The target was a chemosensory protein from the swallowtail butterfly Papilio polytes. The site was a surface of helices and loops, where a small hydrophobic patch lay among acidic and basic side chains.

Target sequence: MKCILLLPILMAVVAAETYSTENDNLDIEAVVRDLPTLISFLDCFNDKKPCDEVQADFKNDMPEAFENACAKCTAAQKHIFKRFLEECEKKAPEDLKALKKKYDPDSKHYAKLVAAISKS

The starting design was a minibinder of 92 residues: QTLIEILFKRKAEIESAEDYYVAKPGAEIEINGKIYDFQVEVYAYKEDGKEKRYYIRFLVNGKLLAYAHTTSLEEALEEIDEALEEFIKENQ

Predicted starting complex, target first:
């Protein structure tokens, strides 16, 4: 009887769904430090060029992550997103404006997203 | 005036800018009866401990076709001008 109760409790505790963690090891500082590399990610996200495999993985999650304030992001993904947006604001503000127009066209989500990832 | 001539006239402004500078001049260009949206994107920036750099990009109809990334604005603009001229030649 204890084994049956423990199994249901353990399964109920396990279950936060996140995005794929395959690229959680991305060296975000290397990306944002090099302006052409930063712009390459923005080009992918803004549909200016085809995405590479890493860029595509992040792009696939971006519409939902904007809408739900990164609720399904891992801690690493929140940190990557925070650093990316901070450096875009500084280094490529017009490209960031285009990103926001594409993924938050009604301007409803960005402030909540930034607040949700700001501690990361 | 062409996009590149406009940017050459702004050379001193671009070279003297501190930190991060962005300009994205564009024009509609007619070639052999077709209209193309040309855009040249200029990023000029100086990072700690490095020479000032210029990343200049040529886009047609929103797609990146060519870029130059140099420490010489004049060299980068010349490379982009060559890419513009090549596109015009190829689409006549």
């Amino acid at each position: 009887m204890k084994c049956i109760l423990l199994l249901p409790i353990l399964m109920a505790v396990v279950a936060a769904e996140t995005y794929s963690t395959e690229n959680d090891n991305l060296d975000i500082e290397a990306v944002v430090r090099d302006l052409p590399t930063l712009i390459s990610f923005l080009d992918c996200f803004n549909d200016k060029k085809p995405c590479d495999e890493v860029q595509a993985d992040f792009k696939n999650d971006m519409p939902e992550a904007f809408e739900n304030a990164c609720a399904k992001c891992t801690a690493a993904q929140k940190h990557i997103f925070k650093r990316f947006l901070e450096e875009c604001e500084k280094k490529a503000p017009e490209d960031l404006k285009a990103l926001k127009k594409k993924y938050d066209p009604d301007s409803k989500h960005y402030a909540k997203l930034v607040a949700a990832i700001s501690k990361s | 005036q062409t996009l590149i001539e406009i940017l050459f006239k702004r050379k001193a402004e671009i070279e003297s800018a501190e930190d991060y500078y962005v300009a994205k001049p564009g024009a509609e260009i007619e070639i052999n009866g077709k209209i193309y949206d040309f855009q040249v994107e200029v990023y000029a920036y100086k990072e700690d401990g490095k020479e000032k750099r210029y990343y200049i990009r040529f886009l047609v109809n929103g797609k990146l076709l060519a870029y130059a990334h140099t420490t010489s604005l004049e060299e980068a603009l010349e490379e982009i001008d060559e890419a513009l001229e090549e596109f015009i030649k190829e689409n006549q």

All structures and effects on binding described here were inferred by computation, and none was observed in an experiment.

At the start, the binder faced the target mainly with its β-strands. Its Y43, Y45, Y55 and H69 covered the target's hydrophobic L35, P36 and I39. Around them, binder K24, E41, E47 and R57 formed salt bridges with target D95, K48, K91 and D43, respectively. A script chose the substitutions, and each mutant was built on the running best and compared with it.

## Mutant 1: E41Y, Y45F

With E41Y and Y45F, both on strand 3, the binder was predicted to bind worse. E41 had paired with target K48, whereas the tyrosine lay against target K48, E94 and D95 without offering a charge. F45 kept the contact with target L35. Trading a salt bridge for an aromatic ring among charged residues may have been the cost, though neither substitution was tested alone. The starting design remained the running best.

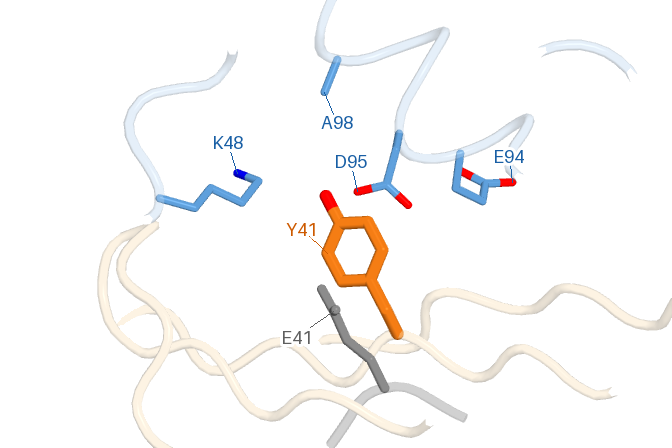
E41Y beside target K48, E94 and D95, with the old side chain in gray, the new one in orange and target residues in blue. Dashes in these pictures mark polar contacts in a single prediction; a bond that most other predictions lack is treated as absent in the text.

## Mutant 2: R10K, Y20N, Y43N

R10K, Y20N and Y43N together came out ahead in the prediction. Binder position 10, in helix 1, had no lasting target contact in either form. Loop residue Y20 had rested on target K90 and K91, while Y43 on strand 3 had covered target L35 and I39 and hydrogen-bonded to D95. The smaller asparagines only grazed the target.

Reduced contact does not readily explain a gain. One possible contribution came from binder K24, which switched from target D95 to E94 and no longer sat near the like charge of target K48. This mutant became the running best.

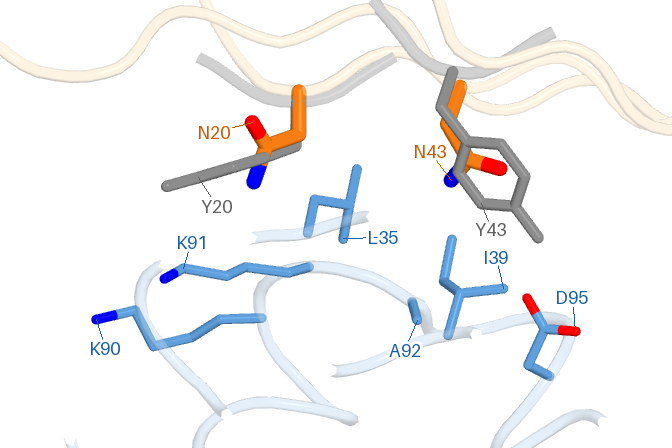
Y43N and Y20N with target L35, I39, K90, K91 and D95.

## Mutant 3: V22R, K63Y, E82K

The predicted effect of V22R, K63Y and E82K was strongly negative. V22 on strand 1 had touched target E94, K63 on strand 5 had hydrogen-bonded to the backbone of target D47, and E82 in helix 2 had no stable target partner. The mutant could not be placed reliably on the target, so no new contacts were available to explain the loss. It was discarded.

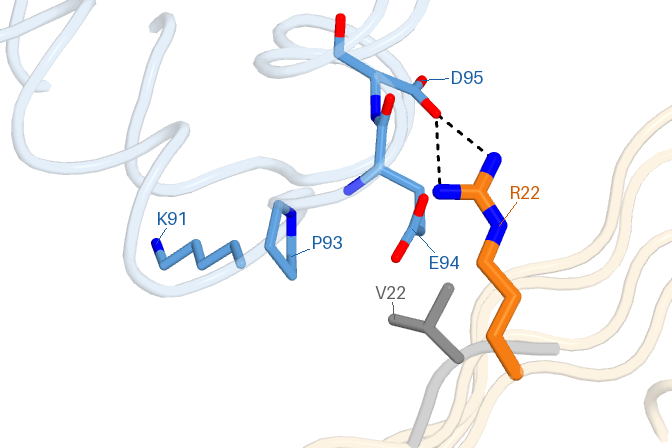
V22R with target K91, P93, E94 and D95.

## Mutant 4: E41K, L64R

E41K with L64R was predicted to be very damaging, and gave no dependable bound arrangement. Binder E41 had paired with target K48. L64, on strand 5, had made a backbone hydrogen bond with that lysine and leaned on target K49. Both substitutions put positive charge where the target presented lysines, so repulsion was a plausible cause. Neither was kept.

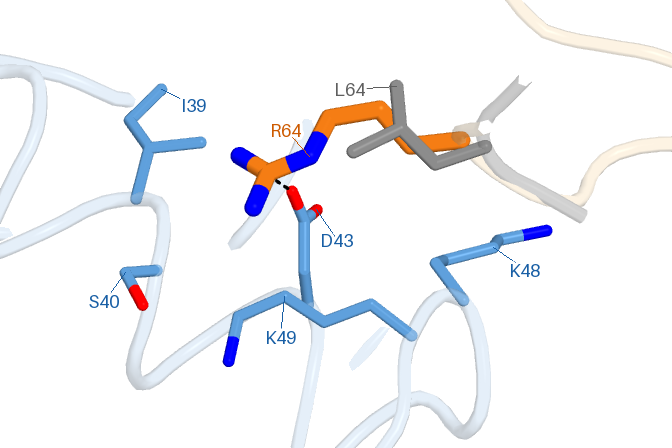
L64R with target D43, K48 and K49.

## Mutant 5: K24R, R57E, L59F

The mutant carrying K24R, R57E and L59F fell far behind in the prediction, with its position on the target unresolved. Binder K24 had paired with target E94, and L59 on strand 4 had touched target K48. R57, on the same strand, had lain against target I39 and bridged to D43 and D95. A glutamate facing those carboxylates seemed the likeliest problem, since the other substitutions preserved charge. The running best was unchanged.

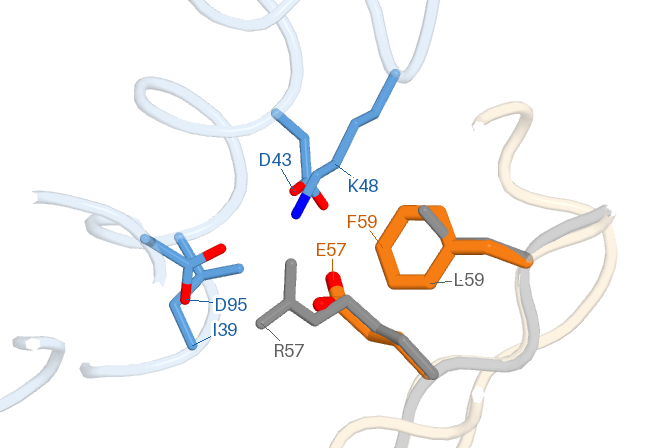
R57E and L59F overlaid on the earlier design's pose, with target I39, D43, K48 and D95.

## Mutant 6: E47R, R57E

E47R and R57E were expected to hurt greatly, and again no credible complex emerged. Binder loop residue E47 had been close to target D34, so an arginine might have relieved repulsion. Any such benefit failed to rescue the mutant, which strengthened the suspicion that an acid at binder position 57 suited target D43 and D95 poorly. Mutant 2 remained the running best.

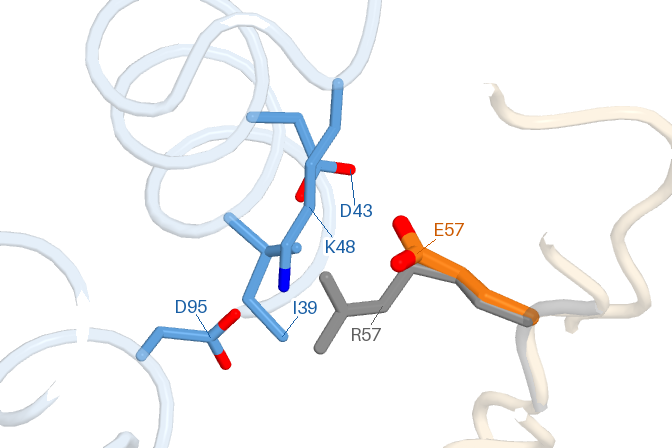
R57E overlaid on the earlier design's pose, with target I39, D43, K48 and D95.

## Mutant 7: V22R, I56V, G62D

The combination of V22R, I56V and G62D was predicted to be advantageous. Where binder V22 had simply touched target E94, the long, positive arginine formed salt bridges with E94 and D95. Loop residue G62 had only brushed target D47 and K48, but D62 paired with K48, while binder E41 gave up its bridge to that lysine. Position 56, on strand 4, stayed out of the interface.

Elsewhere, binder Y45 reached target P36, and binder E47 settled against target R33. Matching charges at positions 22 and 62 probably helped, although their shares could not be separated. All three substitutions entered the running best.

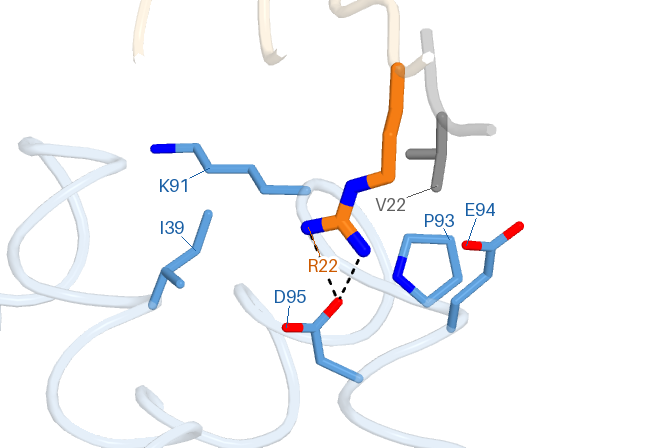
V22R with target I39, K91, E94 and D95.

## Mutant 8: N43Y, E47K, L64V

After N43Y, E47K and L64V, the design was predicted to bind much worse. The restored tyrosine regained its contacts with target I39 and D95, but binder R22 lost its bridge to D95. E47 had paired with target R33, whereas K47 found no lasting partner. V64 kept the backbone hydrogen bond to target K48, but its shorter side chain no longer rested on K49. These losses may have outweighed the added aromatic contact, and the mutant was dropped.

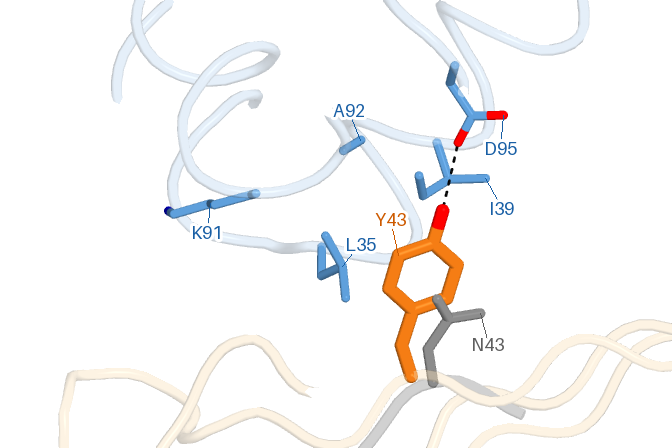
N43Y with target L35, I39, K91 and D95.

## Mutant 9: K24M, E47D, R57D

K24M, E47D and R57D had a large negative predicted effect and left the binding geometry uncertain. The methionine removed a positive charge near target K48, and D47 shortened the binder side chain that had reached target R33. R57D replaced the partner of target D43 with an acid, echoing the earlier reversals at that position and making it the leading suspect. None was carried forward.

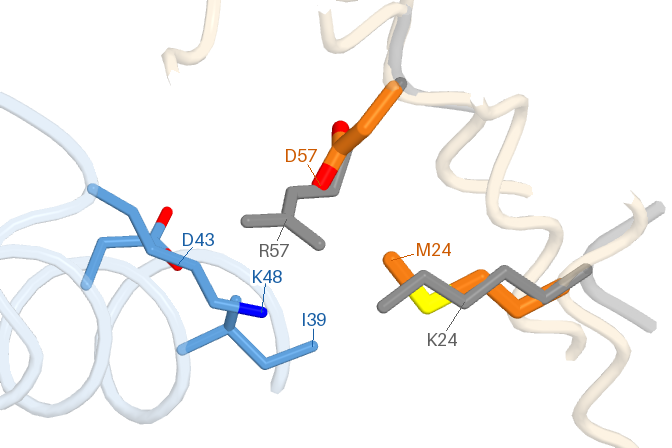
R57D and K24M overlaid on the earlier design's pose, with target I39, D43 and K48.

## Mutant 10: Y55F, L59F

Y55F and L59F, both on strand 4, came out far behind in the prediction. F55 still covered target P36 and I39, and F59 made fuller contact with target K48 than the leucine had. The contacts did not explain so large a loss, and either the missing hydroxyl or the added bulk could have mattered. Mutant 7 stayed the running best.

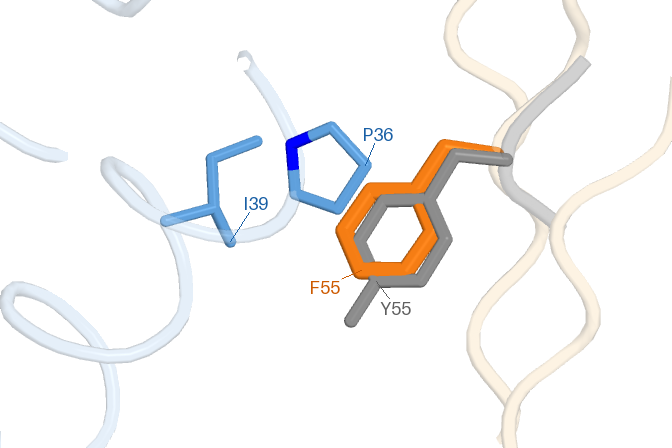
Y55F with target P36 and I39.

## Mutant 11: K24W, N43V, H69W

Introducing K24W, N43V and H69W was expected to hurt badly. Binder K24 had sat near target K48, and W24 lay against target E94. V43 kept the contact with target L35, while W69 on strand 5 added L35 to the histidine's contact with target P36. However, binder R22 lost its bridge to target E94, and binder Y45 left P36. The bulky rings may have displaced useful interactions, and the mutant was set aside.

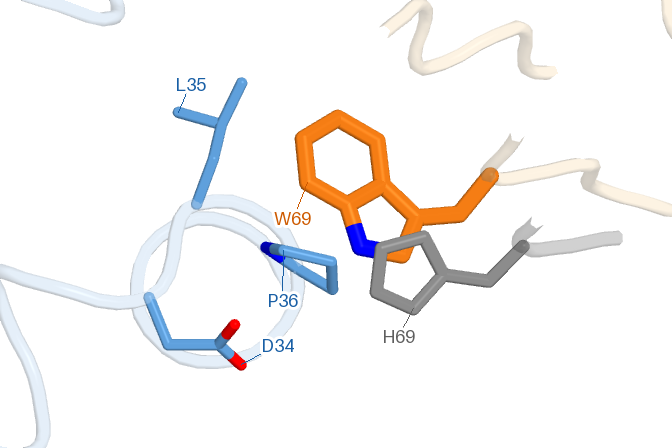
H69W with target D34, L35 and P36.

## Mutant 12: R22L, Y55M, R57Y

R22L, Y55M and R57Y were predicted to be severely damaging, with no trustworthy placement of the binder. The arginines had paired with target E94, D95 and D43, and Y55 had covered target P36 and I39. Neutral replacements could not form those salt bridges, which offered a likely explanation, though losing the ring at position 55 may also have contributed. The running best stood.

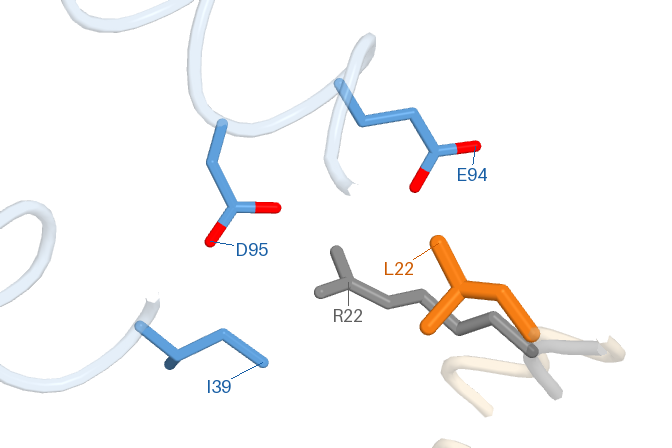
R22L overlaid on the earlier design's pose, with target I39, E94 and D95.

## Mutant 13: D62W, L64D

With D62W and L64D, predicted binding was far worse, and the complex could not be modelled with confidence. Binder D62 and L64 had held the target loop at K48 and K49 through a salt bridge, a backbone hydrogen bond and side-chain packing. An acid at position 64 apparently could not make up for the changes, perhaps because leucine suited the hydrocarbon stem of the lysine. Both substitutions were rejected.

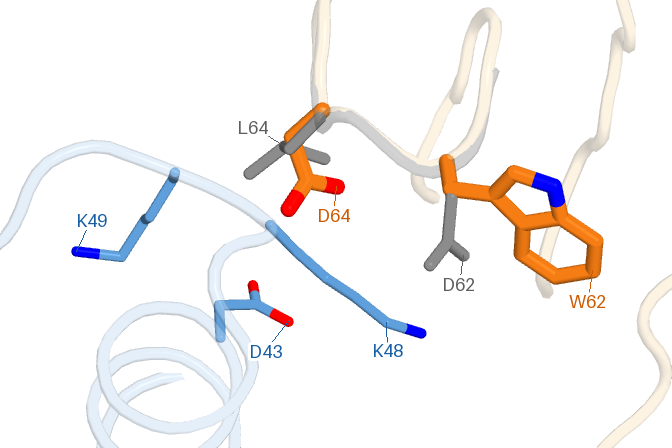
L64D and D62W overlaid on the earlier design's pose, with target D43, K48 and K49.

## Mutant 14: E47D, L59K, D62A

The prediction put E47D, L59K and D62A far behind, without a well-defined complex. D62A removed the acid paired with target K48, while L59K added a positive charge where leucine had skimmed that same lysine. Attraction may thus have turned to repulsion. The shorter acid at binder position 47 might also have fallen short of target R33. The mutant was not kept.

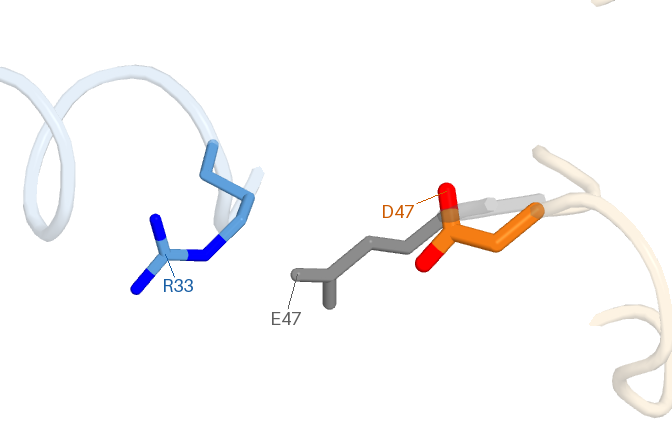
E47D overlaid on the earlier design's pose, with target R33.

## Mutant 15: D62V, K63R, L64E

For the adjacent substitutions D62V, K63R and L64E, the predicted effect was sharply negative. V62 lost the salt bridge to target K48, and R63 lost the hydrogen bond to the backbone of target D47, leaving each with only a glancing contact to K48. E64 retained neither the backbone bond to target K48 nor the packing against K49. Release of this target loop probably explained the result, and Mutant 7 remained the running best.

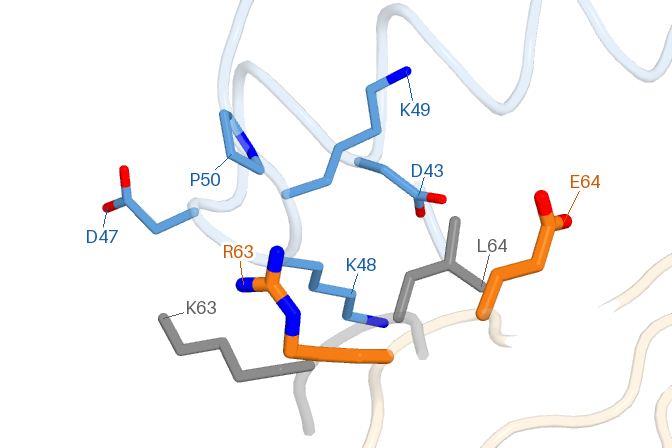
K63R and L64E with target D47, K48 and K49.

## Mutant 16: Y45W, E47M, Y55I

Y45W, E47M and Y55I were predicted to be highly damaging, and no reliable binding mode was found. The binder's tyrosines had covered target L35, P36 and I39, and its E47 had paired with target R33. A larger ring and a branched aliphatic chain may have fitted the patch poorly, while methionine could not supply the salt bridge. These substitutions were discarded.

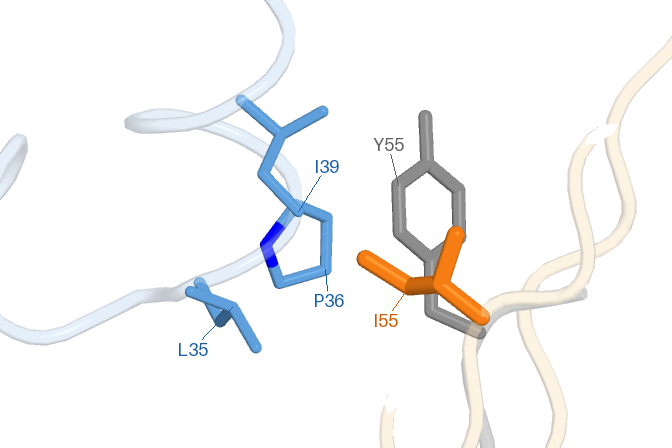
Y55I with target L35, P36 and I39.

## Mutant 17: H69T, E82K

The mutant with H69T and E82K was predicted to bind better. H69 on strand 5 had rested on target P36, which the smaller threonine hardly reached. Position 82 in helix 2 stayed clear of the target, and binder R57 lost its packing against target I39. These contacts gave no evident reason for the gain. Both substitutions joined the running best.

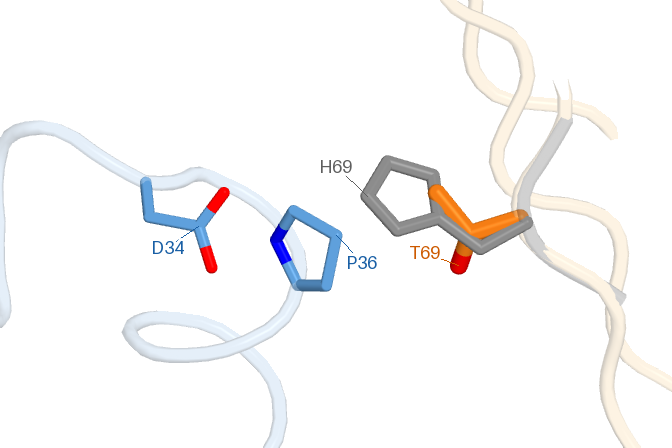
H69T with target D34 and P36.

## The overall best and its interface

Mutant 17 was the overall best, and was predicted to bind far better than the starting design. It carried R10K, Y20N, V22R, Y43N, I56V, G62D, H69T and E82K.

Final sequence: QTLIEILFKKKAEIESAEDNYRAKPGAEIEINGKIYDFQVEVNAYKEDGKEKRYYVRFLVNDKLLAYATTTSLEEALEEIDKALEEFIKENQ

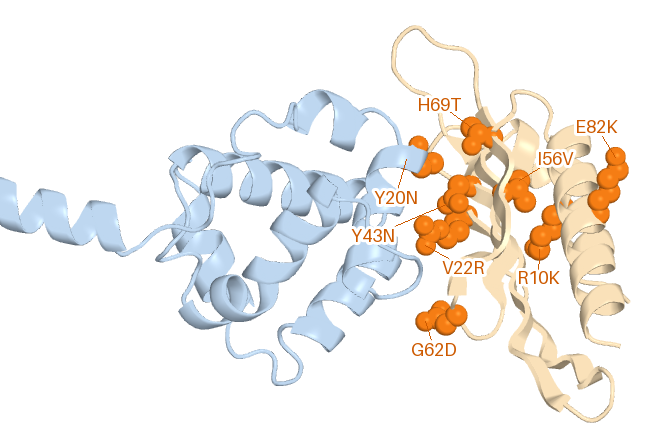
The whole final complex, with the target in pale blue, the binder in pale orange and side chains that differ from the start as orange spheres.

Because substitutions always came in groups, the preferences at single positions remained inferences. The predictions favored tyrosines at binder positions 45 and 55 over target L35, P36 and I39, with a modest asparagine at 43 and a small threonine nearby at 69. Around that patch they favored complementary charges: binder R22 and K24 toward the target's E94 and D95 region, binder R57 toward target D43, binder E47 toward target R33, and binder D62 toward target K48. Binder K63 and L64 completed the interface by hydrogen-bonding to the backbone of target D47 and K48 and lying against the loop's lysines.

The predictions disfavored mutants that put an acid at binder position 57, added positive charge facing target K48 and K49, or replaced residues in the D62, K63 and L64 stretch. Added aromatic bulk also accompanied losses, even where it made new contacts. Overall, they favored a hydrophobic patch covered without crowding and surrounded by well-matched charges.